# Editing a nanobody against a Microbacterium Rieske protein

The target is a Rieske domain-containing protein from Microbacterium.

Target sequence: MTLVARPETDRPETAAPAAGSASGWVRVCALSDLEVERGRAALLGGATQVALFLLTDGTVRAVSNYDPYGGANVLSRGIVGTKSLGNTATPSGNTPPGYSDDDGAREDVPTIASPLHKQAWDLRTGMVVETQGKDARDIPVFPVAVSDGDVYIKWDGARS

Starting nanobody, numbered sequentially along the chain: EVQLVESGGGVVQPGGSLRLSCAASGFTISYNIMYWYRQAAGIERELIASINWLGRTNYVKSVKGRFTISRDNSENTMYLQMNSLRAEDTGLYYCAKPEILYGDNEYGAYDSPFYWGQGTLVTVSS

Predicted structure:
């Protein structure tokens, strides 16, 4: 079942400074609508399909549902996994100031593998990590925010 | 209307144990990431432990293996079980939560304002 994002956000603005003036955030679902390591598709503005993934560490990722190799909106039906990269991973925005996470040389990154041809992408960055012998084709990612059990995606086509 | 109220602090000998509570109101604790911080005299607050909405926990090195964060969703309360206490654990202990938890994008979680409790004092002395 595809989630349909509401055209207007119902997330209240707080008295404290909102990070980045939060314009363009749209509520897409409740956290309880997501299952760990199972993708859900969400439709934004009637046309844009986003794949949402709740990961085992509790983070929520959002990428385009479109598989640029297979030409179809199927990534929400793919397989969530991990891949060890030789690089320092992209910094997580979920870590509060002063919290150290300097544990290792290599970092496992969460991935999504297409159900069609098994290309795979880093869910944090959208960079392809397994091309199955083809040219590199990255996918768009969407900023995610969680507020009191609601999942929001920043999307430039959001209506206010 | 968000409130966090810590309790359970006190005086304890080295090697002893304490259990702190953080009673939450105005929001649902199980839909939020929750933190414990502590502050020794003359030092900035330091993060010591977290629990996310899936119940996954994280600890800083200085308390890992000695402290256990947990929660009771039916009581909307978070706990910190502190064992094998040391003199350097002395300080004010605060529970906290961010107003909004952002992903690893341009609005990282460290930019969100936090709600804080008033703190509960833990003194470890012989």
């Amino acid at each position: 079942m595809t989630l349909v994002a509401r055209p207007e956000t119902d997330r209240p603005e707080t008295a404290a400074p909102a990070a980045g003036s939060a314009s363009g955030w749209v509520r897409v679902c409740a956290l309880s609508d997501l299952e760990v390591e199972r993708g859900r598709a969400a439709l934004l503005g009637g046309a844009t399909q986003v794949a949402l993934f709740l990961l085992t560490d509790g983070t929520v990722r959002a990428v385009s549902n479109y598989d640029p190799y297979g030409g179809a909106n199927v990534l929400s039906r793919g397989i969530v996994g991990t891949k060890s990269l030789g690089n320092t991973a992209t910094p997580s925005g979920n870590t509060p100031p002063g919290y150290s996470d300097d544990d290792g040389a290599r970092e496992d990154v969460p991935t999504i593998a297409s159900p069609l041809h098994k290309q795979a992408w880093d869910l944090r960055t959208g960079m392809v990590v397994e091309t199955q012998g083809k040219d590199a084709r990255d996918i768009p990612v969407f900023p995610v925010a969680v507020s009191d059990g609601d999942v929001y995606i920043k999307w430039d086509g959001a209506r206010s | 209307e968000v409130q966090l109220v810590e309790s359970g602090g006190g005086v304890v000998q080295p090697g002893g144990s304490l259990r702190l509570s953080c009673a939450a109101s105005g929001f649902t604790i199980s839909y939020n990431i929750m933190y414990w911080y502590r502050q020794a005299a003359g030092i900035e607050r330091e993060l010591i432990a977290s629990i996310n909405w899936l119940g996954r926990t994280n600890y800083v090195k200085s308390v890992k293996g000695r402290f256990t964060i947990s929660r009771d969703n039916s009581e909307n309360t978070m706990y910190l079980q502190m064992n094998s206490l040391r003199a350097e654990d002395t300080g004010l202990y605060y529970c906290a939560k961010p107003e909004i938890l952002y992903g690893d994008n341009e609005y990282g979680a460290y930019d969100s304002p936090f709600y804080w409790g008033q703190g509960t004092l833990v003194t470890v002395s012989s």

The structures and outcomes described here are computed predictions, plausible but unverified by experiment.

Candidate 1. After N32L in CDR1, W53Y in CDR2 and E99D in CDR3, the binder is predicted to hold the target more loosely than the starting design does. Neither version settles into a reliable pose, so contacts cannot explain the difference, and no single edit can be blamed. The starting design remains the current lead.

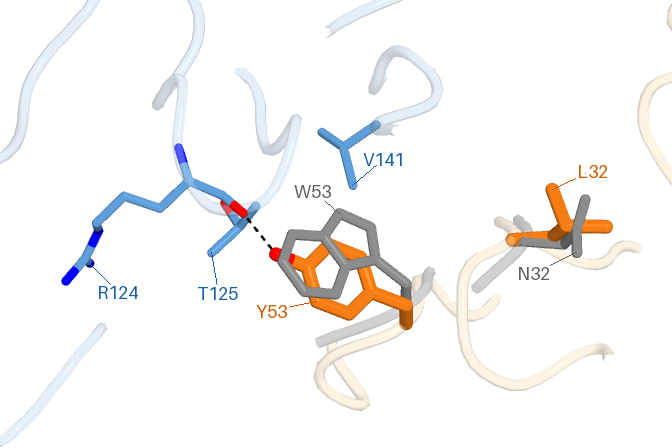
W53Y and N32L near target R124, T125 and V141, with the old binder laid onto the new pose, old side chains in gray, new ones in orange and target residues in blue. Here and below, any dashes link polar atoms that lie close in one sampled model; the text follows the consensus of the predictions, so the two can differ.

Candidate 2. Within CDR3, the I100V edit increases the binder's predicted affinity. A defined pose emerges, with V100 grazing target A16, A145, V146 and S147. Valine is one carbon smaller than isoleucine and may fit more easily among these residues, though there is no trustworthy earlier pose to compare. I100V is carried forward.

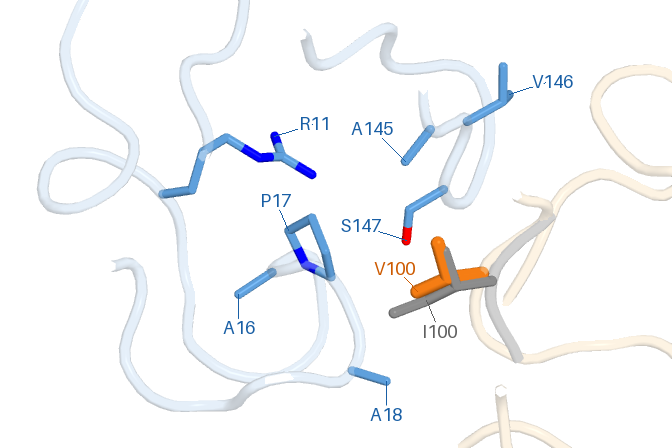
I100V with target A16, P17, A145, V146 and S147.

Candidate 3. The predicted outcome for Y102F in CDR3, set against the current lead, is a wash. Tyrosine rests against target P17, W25 and A145. In a shifted pose, phenylalanine keeps W25 and A145 and trades P17 for R11, which suggests that the hydroxyl is dispensable in this design. Y102 stays.

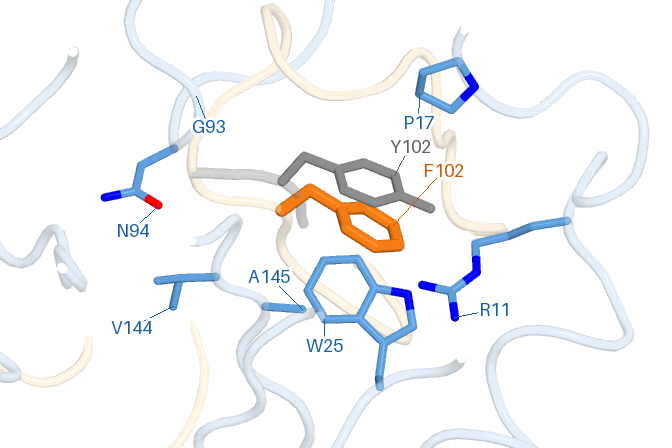
Y102F with target R11, P17, W25 and A145.

Candidate 4. Carrying F114L in CDR3, the modelled complex appears less stable than the current lead. F114 has no consistent contact with the target, yet the pose becomes uncertain with leucine. The ring might support the loop's own shape, but the contacts do not explain the loss. The edit is dropped.

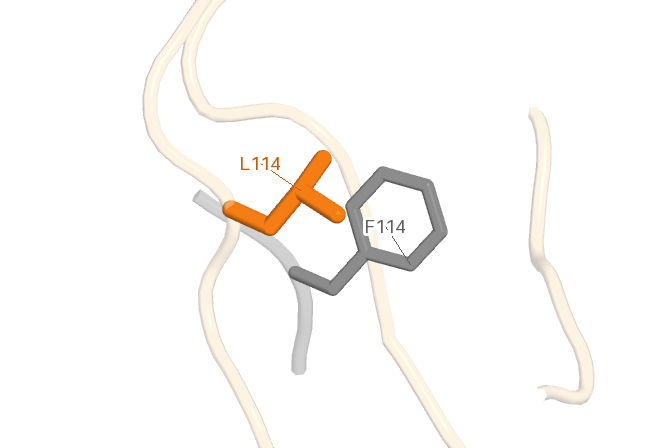
F114L, with no target residue close enough to be drawn.

Candidate 5. Together, S50D and Y59L in CDR2 and N105D in CDR3 are a large predicted regression from the current lead. Beforehand, binder S50 and the backbone of Y59 both hydrogen-bond to target Y99, while binder N105 skims target G93 and N94. Afterward, the binder cannot be placed reliably. Disturbing the bonds to Y99 is a plausible cause, but the edits cannot be separated, and none is kept.

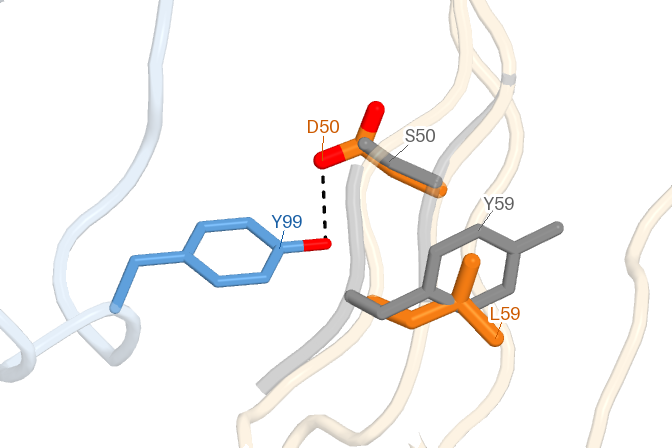
S50D and Y59L with target Y99.

Candidate 6. After N32Y in CDR1, the binder is expected to grip far more loosely than the current lead. N32 hydrogen-bonds to target D148, and with tyrosine no clear pose remains. A compact amide suits a nearby carboxylate, whereas a large ring probably cannot bring its hydroxyl to the same spot. N32 stays.

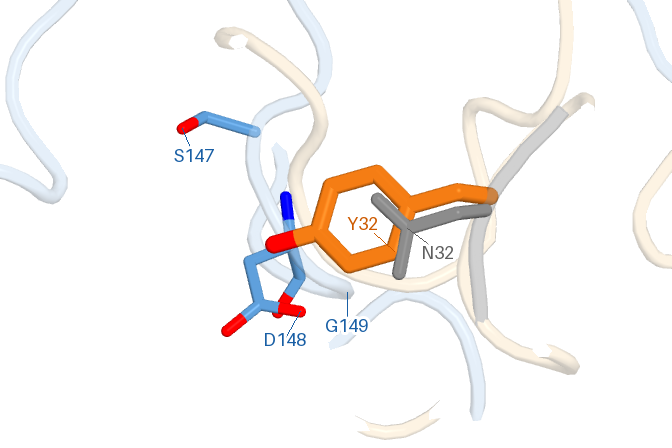
N32Y laid onto the earlier design's pose, beside target S147, D148 and G149.

Candidate 7. The Y102S edit in CDR3 sharply decreases predicted affinity. The ring that lay against target P17, W25 and A145 is gone, and so is any dependable pose. Since phenylalanine is tolerated and serine is not, this nonpolar patch seems to need the ring much more than a hydroxyl. The current lead keeps its tyrosine.

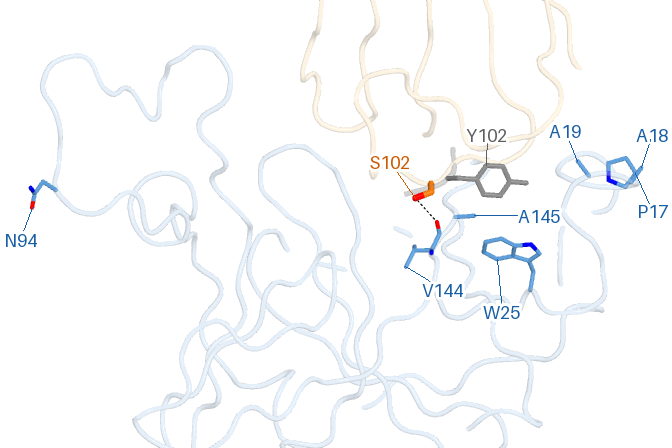
Y102S with target P17, W25, V144 and A145.

Candidate 8. For N52H in CDR2, the computed result against the current lead is a loss. N52 hydrogen-bonds to the backbone of target D57, in a loop between strands, while the histidine variant has no settled placement. Histidine can form hydrogen bonds too, but its size and geometry may not suit this one. N52 stays.

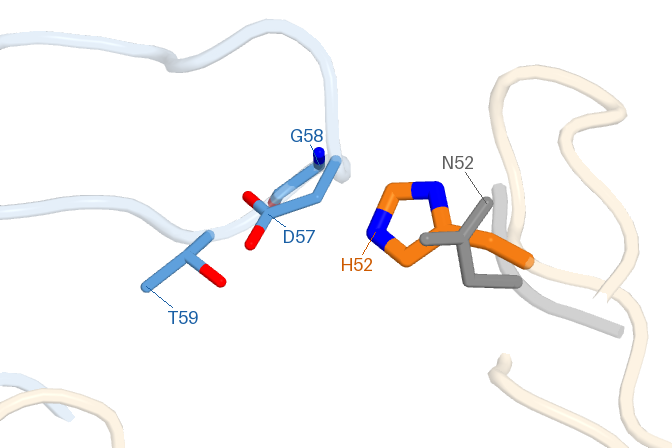
N52H with target D57, G58 and T59.

Candidate 9. With D104T in CDR3, the predicted complex looks less stable than the current lead. D104 only brushes target R61, N94 and V144, yet threonine leaves the pose unresolved. Such light contacts explain little, although a side chain that branches next to the backbone could change the loop's preferred shape. The edit is not kept.

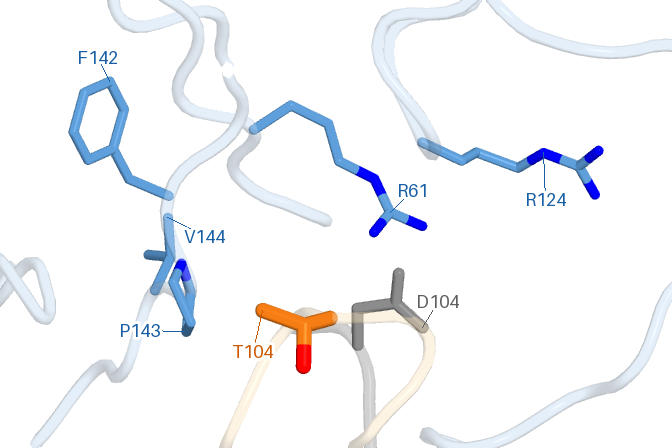
D104T with target R61, F142, P143 and V144.

Candidate 10. G103F in CDR3 is a large predicted improvement on the current lead. Glycine offers only a backbone-to-backbone hydrogen bond with target V144. Phenylalanine retains it and adds packing against target T59, V60, P96, V144 and V146. The pose shifts, and binder I33 meets target Y99. The ring likely helps by covering a mostly hydrophobic surface on the target's strands that glycine leaves bare. G103F joins the current lead.

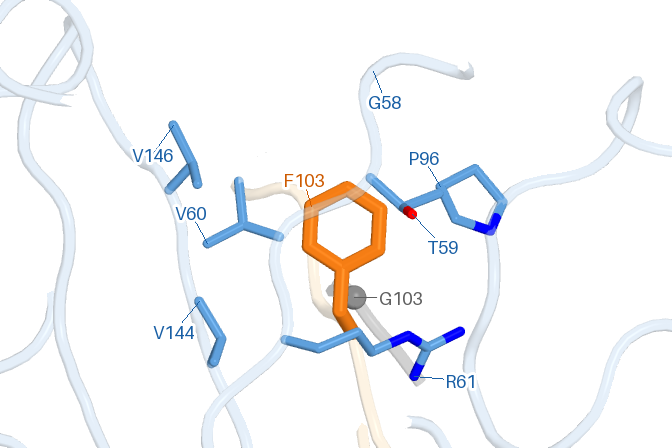
G103F with target T59, V60, P96, V144 and V146.

Candidate 11. After D104L in CDR3, the modelled binder holds on about as tightly as the current lead. Both residues lean on target P143 and form a main-chain hydrogen bond with the backbone of target N94. The negative charge therefore seems unnecessary here, since leucine does the same jobs without it. D104 stays.

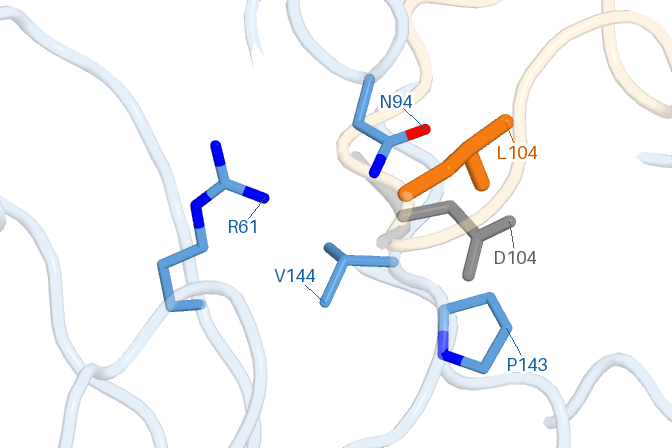
D104L with target R61, N94, P143 and V144.

Candidate 12. In CDR2, the N52F edit lowers predicted affinity. Phenylalanine sits against target D57, but its ring cannot replace the hydrogen bond to that residue's backbone. As the pose moves, binder L47, N58 and Y102 gain contacts with target P96, Y99 and N94 respectively, while binder I33 loses target Y99. Taken with N52H, this suggests that a small, well-placed polar group serves better here than a ring. The edit is dropped.

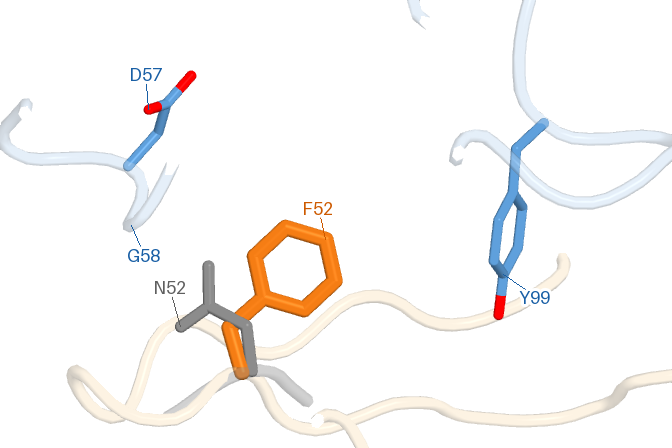
N52F with target D57, G58 and Y99.

Candidate 13. Compared with the current lead, L101F in CDR3 is a predicted gain. The backbone pairing with target V146 persists, while the side chain's packing moves from target P96 to N94. Elsewhere, binder Y31 gains packing with target D148 and a backbone hydrogen bond with G149, and the backbone of binder F103 bonds to target R61. The benefit may come partly from these wider adjustments. L101F is carried forward.

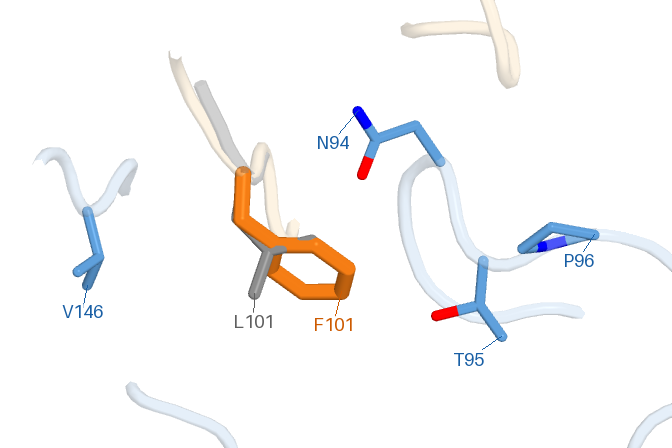
L101F with target N94, T95, P96 and V146.

Candidate 14. Carrying N52S and N58I in CDR2 and F101M in CDR3, the computed complex appears less stable than the current lead. S52 only grazes target D57, losing the hydrogen bond. I58 keeps target Y99 and adds target D101, while M101 keeps the backbone bond to target V146 and packs there instead of on N94. The pose shifts, giving binder Y31, L47 and W53 new contacts but breaking those of Y31 with target D148 and G149, and of N32 with D148. The lost hydrogen bonds may outweigh the additions, though no edit is isolated. All three are dropped.

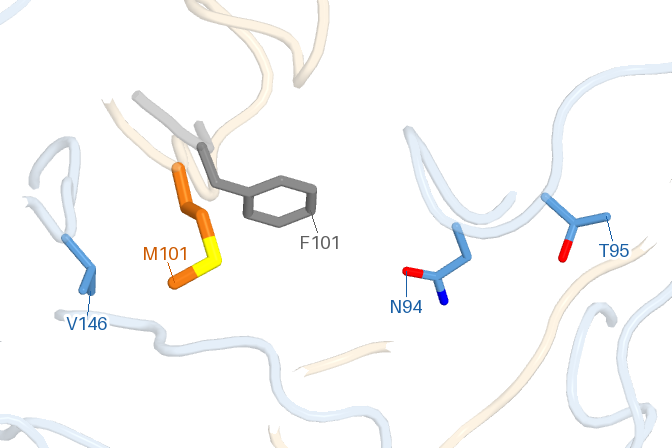
F101M with target N94, T95 and V146.

Candidate 15. Y31S in CDR1, with D111P and P113K in CDR3, is a predicted improvement on the current lead. S31 gives up tyrosine's packing and backbone bond around target D148 and G149, leaving only light contact. Binder position 111 moves from skimming target P17 to skimming R11, and K113 just reaches target E8, where proline had no lasting partner. In the shifted pose, binder V100 packs against target A16, P17 and A145, although binder E99 loses its bond to target S147 and binder F103 loses target R61 and V146. Better seating of V100 may contribute, but the contacts give no clear explanation and single out no edit. All three are kept.

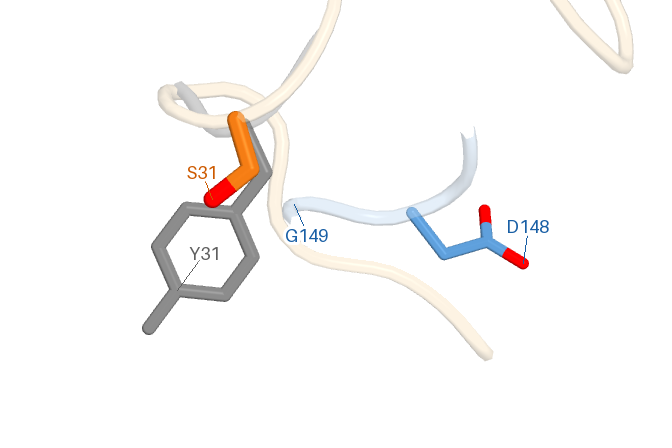
Y31S with target D148 and G149.

Candidate 16. After D104G in CDR3, the binder is predicted to hold on more loosely than the current lead. The backbone hydrogen bond to target R61 survives, but packing on target P143 disappears. The pose moves, and binder N105 leaves target T125, while binder E99 and K113 gain contacts with target S147 and E13. Glycine probably costs both packing and loop rigidity that aspartate or leucine can provide. D104 stays.

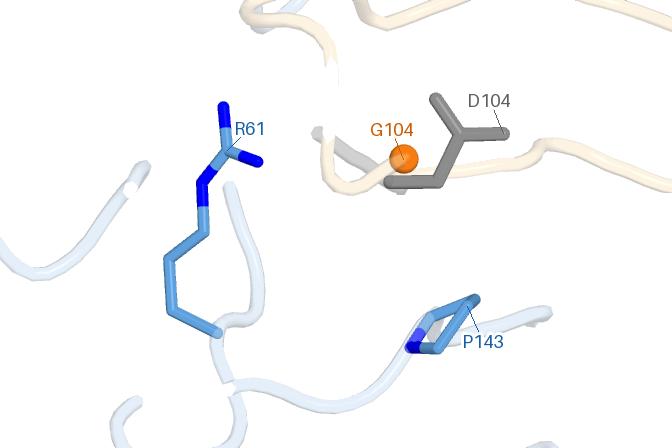
D104G with target R61 and P143.

Candidate 17. The N105E edit in CDR3 leaves predicted affinity about the same. Either side chain rests on target T125, so that contact seems tolerant of extra length and charge. A shift in pose brings binder K113 against target E13 and ends the packing of binder R56 on target D57. The current lead is unchanged.

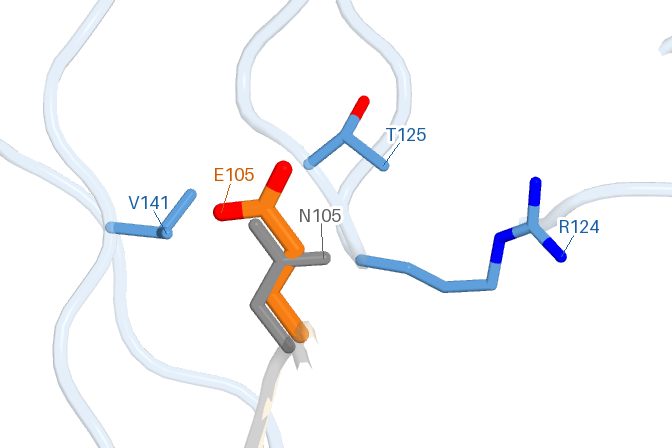
N105E with target R124, T125 and V141.

The best design overall is candidate 15, which carries Y31S, I100V, L101F, G103F, D111P and P113K. It has a confidently modelled interface and is predicted to bind far better than the starting design.

Its sequence: EVQLVESGGGVVQPGGSLRLSCAASGFTISSNIMYWYRQAAGIERELIASINWLGRTNYVKSVKGRFTISRDNSENTMYLQMNSLRAEDTGLYYCAKPEVFYFDNEYGAYPSKFYWGQGTLVTVSS

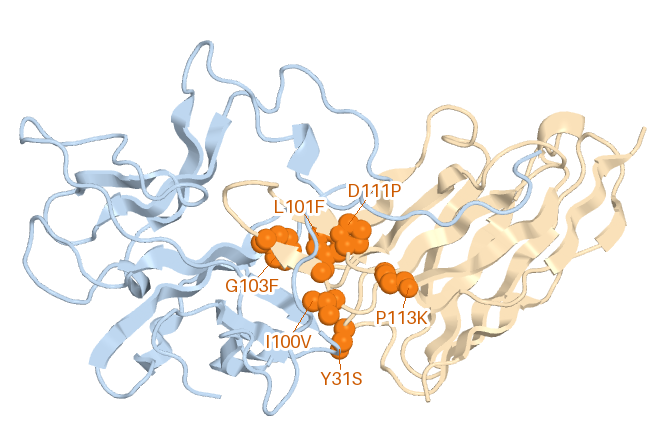
The whole final complex, with the target in pale blue, the binder in pale orange and the side chains that differ from the start as orange spheres.

So what does this target want from a binder? The predictions favor a CDR3 that runs along the target's V144 to S147 strand, with the backbones of binder F101 and F103 hydrogen-bonded to target V146 and V144. Along this stretch, valine is preferred to isoleucine at 100, followed by aromatic rings: phenylalanine at 101, tyrosine or phenylalanine at 102 against target W25 and A145, and phenylalanine at 103 over target T59, V60 and V144. Binder position 104 accepts aspartate or leucine against target P143, and 105 accepts asparagine or glutamate.

Around that core, the predictions favor asparagine at binder position 52, bonded to the backbone of target D57. In the final model, binder W53, L54 and R56 engage the same stretch of target, from T56 to G58. Binder N58 rests on target Y99, binder K97 forms a salt bridge with target D148, and binder Y107 and Y110 lie against target R11, although none of these supporting residues is tested alone.

The predictions argue against putting a ring in place of binder N32 or N52, shrinking 102 to serine, leaving 103 as glycine, or using glycine or threonine at 104. They also favor keeping binder F114 over leucine, even though it has no steady contact with the target.